The target was the molybdopterin synthase subunit MoaD: MPITVRVPNILRQYTDDRASVPAEGKTVAEVIAHLEENHPGISQRILDENGSMRRYVNIYVNDNDVRFKENLHTAVPDGAEVSILPGVAGAVVEPSVQEDLSQLRTSAAGAQLGRQRSHRAR

Our starting binder was a nanobody: QVQLQESGGGLVQPGGSLRLSCAASGFTFIVFPMSWVRQAPGEGREWVSTISGFSGTTYYADSVKGRFTIARDNVKNTLYLLMDSLKSDDTAVYYCARDGLFRGSRTYWGQGTQVTVSS

In silico complex, binder last:
């Protein structure tokens, strides 16, 4: 079964404004490489010069953040959904934010660590 | 740091074969197209072959088509060039190169390995 890649608004210029596109690959790295072959330019927003994930990009495989798995080597099951999202820094929190003891902010905003799976409606 | 280290060159007779290897590190190998480029003494660099990252689509210069085979092992992060039916015109230093992902990207080069085809 093909992999479904969910594309954030800022990357849709590379996918003809589609929010989702098909891809192939058994790891996240393979999926991104396949995306680049079919959507030239998209990887420059996801990967740095050496092919590592950019700091402000989050990638999920079926709601699992790959940073807590094997990063780009994370396995992608058949028919999985791979989501590419802007990271926490994309929300721009002043430099003291991690030290802002986000837990304090978090309690005020509920369990906001808004990276909860499916918290985003997209 | 991007590192590319070629090996497998040497002296071979016309009609012979060699297999070149290029060990790669310091980047996510599978996402990059990889190429072989050669330079004969006193000549400019000549593109030989390219292989895409995921799909493994191969491209060859007309001068080597049918005689050379490019391959990659994305588990071992290694690029190969199998050279058959070698001719004296194939004498050159062969370089492994990491192509850029997108326009304006930097190409990285190995140090090269010498291939000499002589009787």
């Amino acid at each position: 079964m093909p992999i479904t890649v969910r594309v954030p608004n800022i990357l849709r210029q590379y996918t003809d404004d589609r929010a989702s596109v098909p891809a192939e690959g058994k790891t996240v790295a393979e999926v991104i490489a396949h995306l680049e072959e079919n959507h030239p330019g998209i990887s420059q927003r996801i990967l740095d010069e050496n092919g590592s994930m950019r700091r402000y990009v989050n990638i999920y495989v079926n709601d699992n953040d790959v940073r807590f798995k094997e990063n780009l080597h994370t396995a992608v099951p058949d028919g999985a959904e791979v989501s590419i999202l802007p990271g926490v820094a994309g929300a721009v929190v002043e430099p003291s934010v991690q030290e802002d003891l986000s837990q304090l902010r978090t309690s005020a905003a509920g369990a906001q660590l808004g990276r909860q799976r499916s918290h985003r409606a997209r | 740091q991007v590192q590319l280290q070629e090996s497998g060159g040497g002296l071979v007779q016309p009609g012979g074969s060699l297999r070149l290897s290029c060990a790669a590190s310091g980047f996510t190998f599978i996402v990059f197209p990889m190429s072989w480029v050669r330079q004969a003494p006193g000549e400019g660099r000549e593109w030989v072959s390219t292989i895409s990252g995921f799909s493994g689509t191969t491209y060859y210069a007309d001068s080597v088509k049918g005689r050379f085979t490019i391959a990659r092992d994305n588990v071992k992060n290694t690029l190969y060039l199998l050279m058959d039916s070698l001719k004296s015109d194939d004498t050159a230093v062969y370089y492994c190169a990491r192509d850029g992902l997108f326009r304006g990207s930097r190409t990285y080069w190995g140090q090269g390995t010498q291939v000499t085809v002589s009787s």

Let's begin at the site, numbering each chain sequentially, with no antibody scheme. The nanobody's CDR1 lay against the target's helical residues A29, E30 and A33, and against a loop carrying L47, N50 and G51. CDR2 covered a patch between target E24 and E37, while CDR3 reached target Q44, E49 and N50. Every structure and binding change here was predicted computationally, and none was confirmed by measurement.

## Step 1: F27L

Applied to the starting binder, F27L was predicted to be neutral for binding. In CDR1, phenylalanine had rested against target N50, which leucine only grazed. The pose shifted, binder R98 lost its hydrogen bond to N50, and framework W47 met target L104, R105 and A108. Perhaps gains offset losses. The starting design remained the current lead.

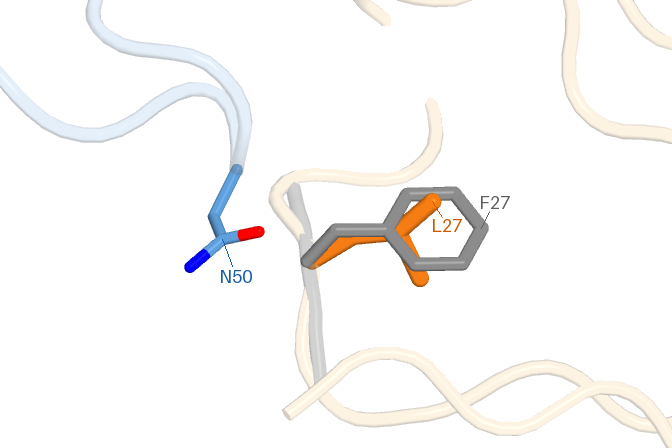
F27L beside target N50, with the old side chain gray, the new one orange and the target blue. In every panel, a dashed line is a polar contact in that particular model; the text counts only contacts that most of the models share.

## Step 2: F54T

The F54T replacement compromised predicted affinity. This CDR2 phenylalanine had spread across target E24, G25, E30, A33 and H34, with a backbone hydrogen bond to E37. Threonine gave no reliable pose, probably because it was too small to cover that surface.

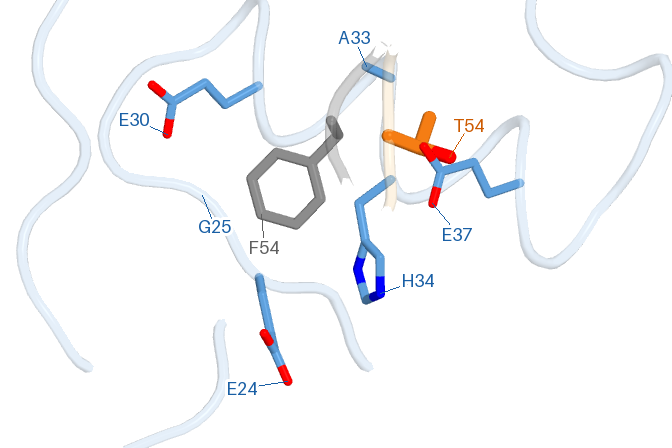
F54T overlaid on the earlier pose, near target E24, E30, A33 and H34.

## Step 3: F54D

Computed affinity following F54D turned out far lower. Again, the binder could not be placed with confidence. Besides removing the ring, aspartate would have brought negative charge near target E24, E30 and E37, which may explain why it fared worse than threonine.

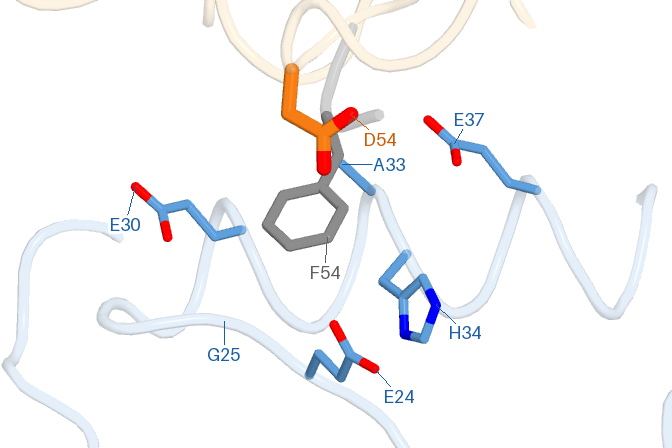
F54D overlaid on the earlier pose, near target E24, E30 and E37.

## Step 4: F102L

With F102L installed, the nanobody was modelled as an inferior binder. The CDR3 ring had leaned on target Q44, but leucine hardly reached it. The pose moved, and binder R98 lost its hydrogen bond to target N50. A flat ring may have suited the glutamine better than a branched chain.

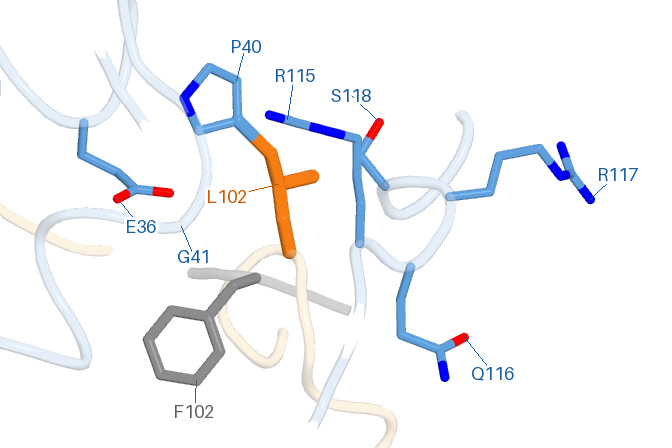
F102L in the new pose, with target E36, P40, G41 and R115 through S118.

## Step 5: T28H

The expected effect of T28H on affinity was detrimental. In CDR1, threonine had nestled against target G51 and hydrogen-bonded to its backbone, while its own main chain bonded to that of target N50. Histidine left the pose uncertain, suggesting that such a close approach favored a small hydroxyl-bearing residue.

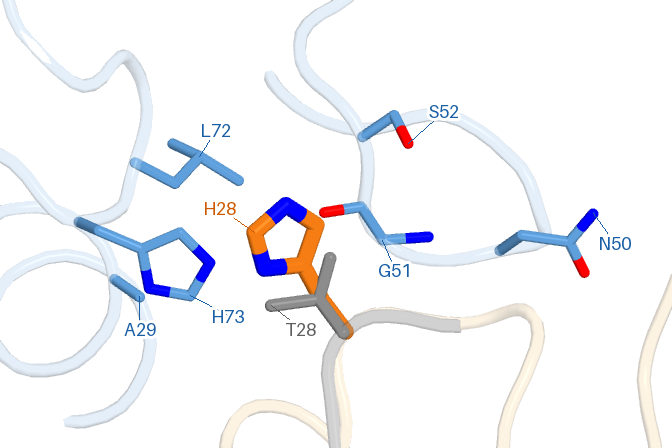
T28H overlaid on the earlier pose, beside target N50, G51 and S52.

## Step 6: V31Y

Next came the V31Y variant, whose predicted binding was far weaker than the current lead's. This CDR1 valine had made hydrophobic contact with target A33 and L47. No dependable pose emerged with tyrosine, whose long aromatic side chain probably did not fit there.

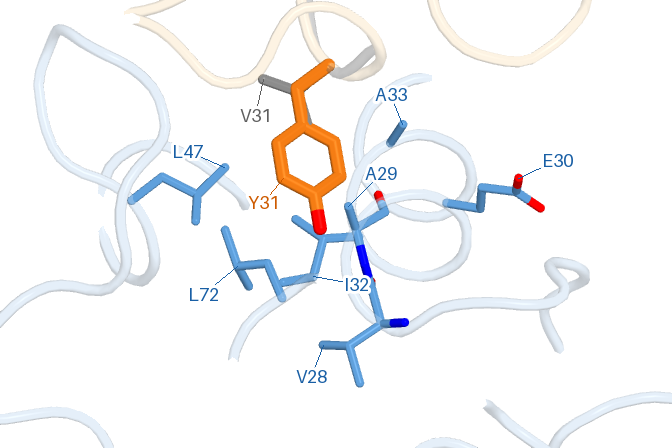
V31Y overlaid on the earlier pose, near target A29, A33, L47 and L72.

## Step 7: F32N

Applied to this binder, F32N was predicted to be highly detrimental to binding. The CDR1 phenylalanine had lain against target N50 and G51, and the variant had no convincing pose. Even a polar loop can offer a surface for a ring, and the smaller asparagine likely could not supply that packing.

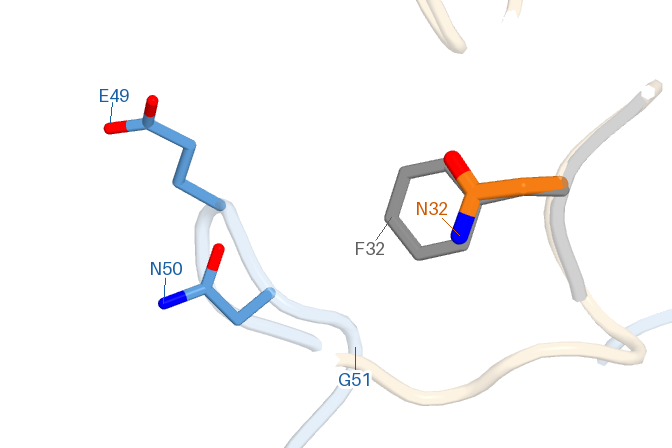
F32N overlaid on the earlier pose, beside target E49, N50 and G51.

## Step 8: Y59N

The Y59N replacement boosted predicted affinity. Neither residue at this CDR2 position touched the target consistently. The pose shifted and binder Y108 lost its hydrogen bond to target E49, so the contacts did not explain the gain. This variant became the current lead, and later steps carried Y59N.

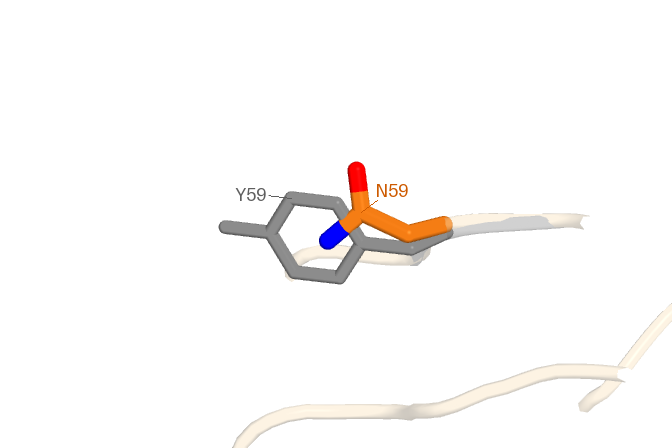
Y59N in the new pose, with no target residue near enough to draw.

## Step 9: F27N

Modelled affinity following F27N turned out much lower. Where phenylalanine had met target N50, asparagine touched and hydrogen-bonded to target H73 in an altered pose. Binder T28 and W47 gained packing against target L72 and R120, respectively, but N50 lost its backbone bond with binder T28 and its contact with binder F32. Since leucine had been tolerated, a hydrophobic residue here may have helped keep CDR1 seated.

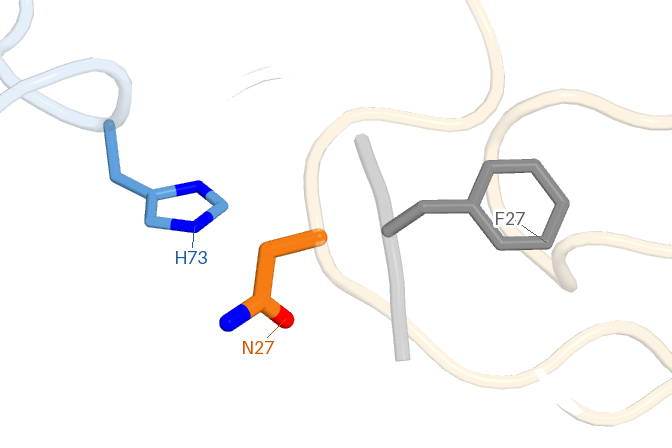
F27N in the new pose, beside target H73.

## Step 10: S55R

With S55R installed, the nanobody was expected to be a poorer binder. The CDR2 serine had hydrogen-bonded to target E37 through both backbone and side chain. Arginine kept the backbone bond, packed and formed a salt bridge with E37, and hydrogen-bonded to target H34 and N38 as the pose moved. Those richer contacts did not account for the loss, though confining a long, charged chain may have been costly.

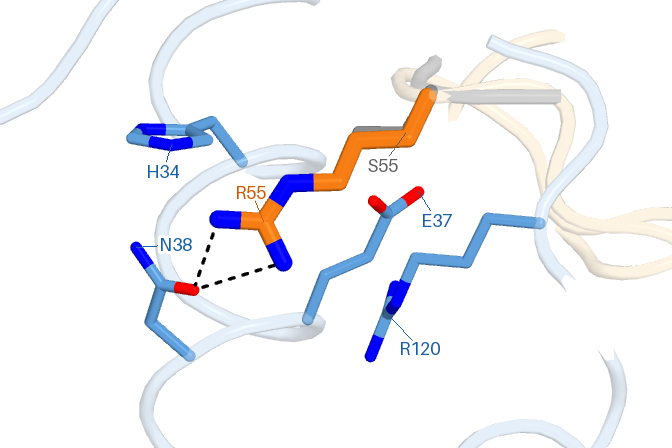
S55R in the new pose, near target H34, E37 and N38.

## Step 11: I30R

The computed effect of I30R on affinity was severely detrimental. In CDR1, isoleucine had sat against target A29 and E30. Arginine might have paired with that glutamate, yet it yielded no trustworthy pose. This helical surface seemed to prefer compact, nonpolar packing.

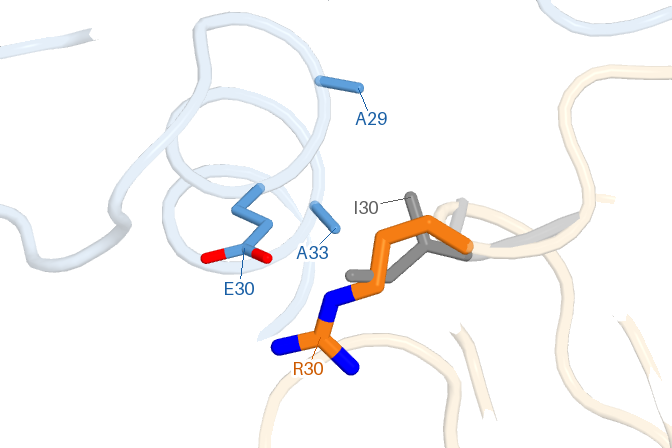
I30R overlaid on the earlier pose, beside target A29, E30 and A33.

## Step 12: S55H

For the S55H variant, predicted binding was weaker than the current lead's. Like serine, histidine hydrogen-bonded to target E37 through backbone and side chain. It also pressed against E37, which gained a bond to the backbone of binder G53 as the pose adjusted. Again the contacts left the loss unexplained, but together with arginine it suggested a preference for something small.

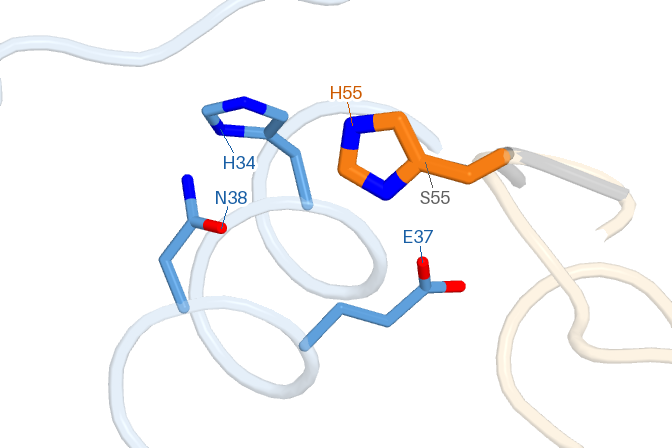
S55H in the new pose, near target H34, E37 and N38.

## Step 13: F102H

Applied to the current lead, F102H was predicted to leave binding about the same. Despite a shift in pose, histidine preserved the packing against target Q44 and added a hydrogen bond to it. Recall that leucine had done worse, so a flat ring seemed to be what mattered. The lead kept its phenylalanine.

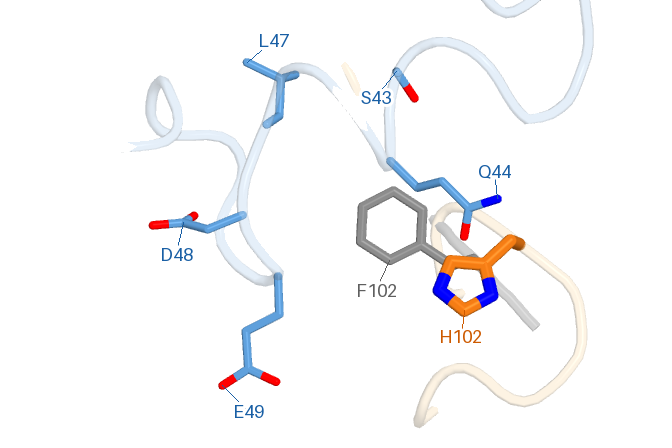
F102H near target S43, Q44 and L47.

## Step 14: I30V

The I30V replacement raised modelled affinity. Valine, one carbon smaller, touched target A29 and E30 just as isoleucine had, and the pose shifted. The unchanged partners offered no clear explanation, although a shorter chain may have let CDR1 settle more comfortably. I30V joined Y59N in the current lead.

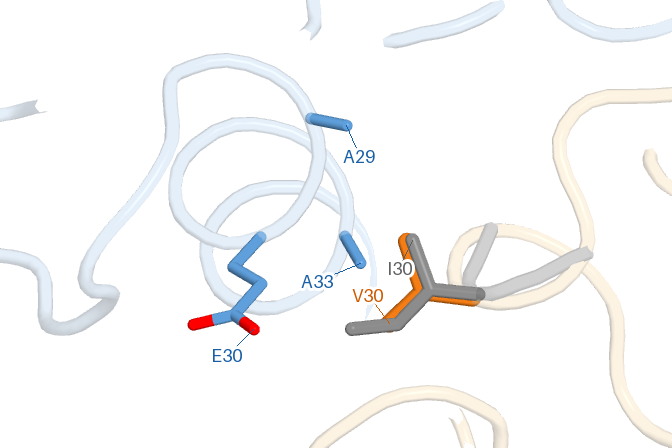
I30V beside target A29, E30 and A33.

## Step 15: T28D

Predicted affinity following T28D fell sharply. Threonine's close fit with target N50 and G51 gave way to an uncertain pose. Aspartate's charged side chain cannot donate a hydrogen bond as a hydroxyl can, and it is costly to bury. With histidine also disfavored, threonine's size and chemistry both appeared to count.

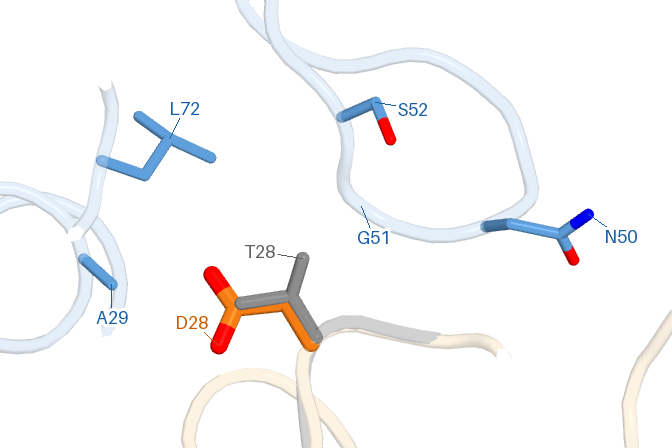
T28D overlaid on the earlier pose, beside target N50, G51 and S52.

## Step 16: R98T

With R98T installed, the nanobody was computed to be an inferior binder. The CDR3 arginine had hydrogen-bonded to target N50 and the backbone of E49. In the shifted pose, threonine merely brushed target L101, while binder R103 met target P95. Threonine presumably lacked the reach to hold the original loop.

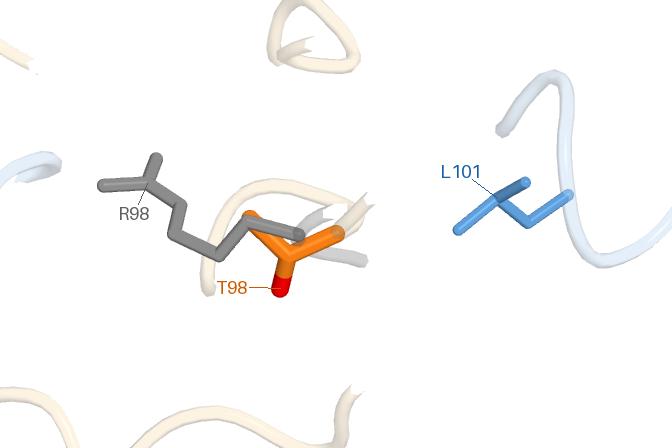
R98T in the new pose, beside target L101.

## Step 17: F54N

The predicted effect of F54N on affinity was strongly detrimental. In place of the ring's broad contact between target E24 and H34, there was no credible pose. Asparagine is uncharged, so repulsion alone could not explain the losses at this position. What threonine, aspartate and asparagine all lacked was a large nonpolar face, the likelier common cause.

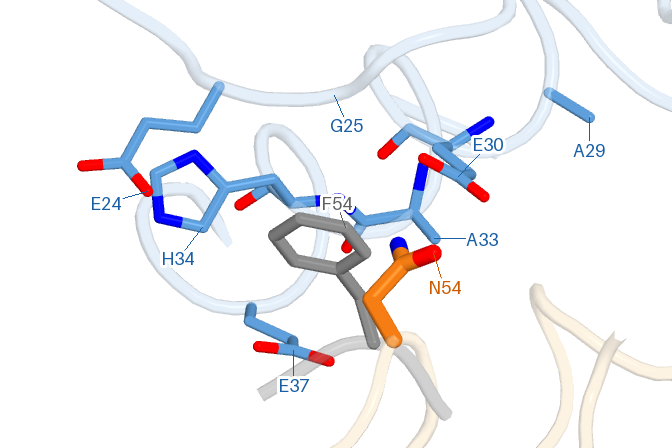
F54N overlaid on the earlier pose, near target E24, E30, A33 and H34.

## Step 18: G100R

Then came the G100R variant, whose modelled binding was stronger than the current lead's. Neither glycine nor arginine at this CDR3 position made a lasting contact with the target, so the contacts gave no reason for the gain. Arginine may have stiffened the loop or complemented the acidic site from a distance. The replacement was kept.

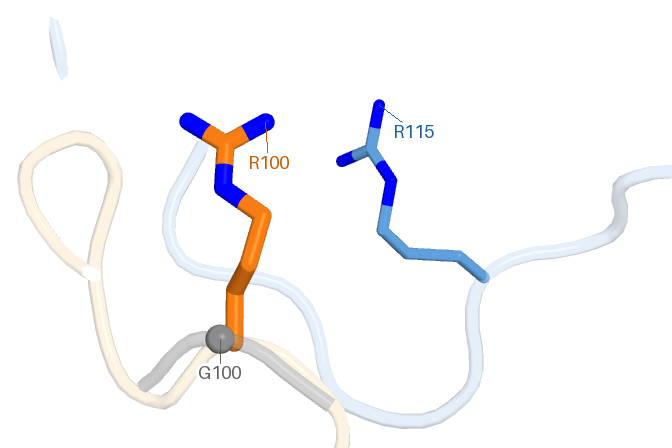
G100R in the new pose, with target R115.

## What the predictions favored

The best design combined I30V, Y59N and G100R: QVQLQESGGGLVQPGGSLRLSCAASGFTFVVFPMSWVRQAPGEGREWVSTISGFSGTTNYADSVKGRFTIARDNVKNTLYLLMDSLKSDDTAVYYCARDRLFRGSRTYWGQGTQVTVSS

It was predicted to bind far better than the starting nanobody, with a confidently modelled interface. The original contacts were all present, including the bond from binder Y108 to target E49. In addition, framework W47 rested against target S118, and the backbone of binder G53 bonded to target E37.

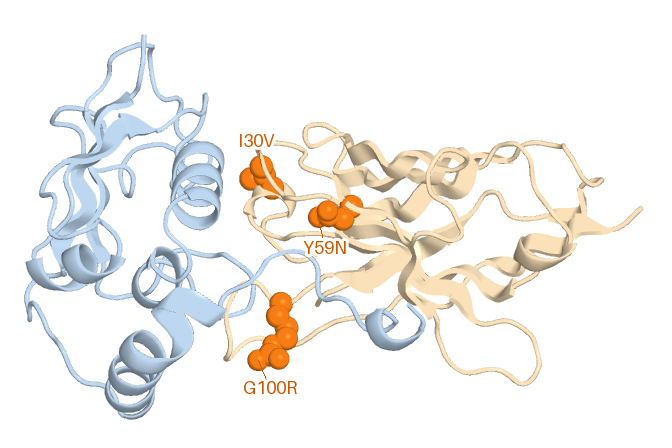
The final complex, with the target pale blue, the binder pale orange and the side chains changed by I30V, Y59N and G100R as orange spheres.

So what did this target want? Around its helices, the predictions favored a broad aromatic face at binder position 54, compact hydrophobic valines at 30 and 31, a small serine at 55 for target E37, and a flat ring at 102 for target Q44. Along the target's E49 to G51 loop, they favored a hydrophobic residue at binder position 27, threonine at 28, phenylalanine at 32 and arginine's long reach at 98. Outside the steady contacts, they preferred binder N59 and R100, for reasons that remained unclear.

The changes to avoid, by these predictions, were trading the binder's rings at 27, 32 or 54 for small polar residues, adding bulk or charge at 28, 30, 31 or 55, and shortening 98. Extra hydrogen bonds, or even a salt bridge, did not by themselves promise better predicted binding.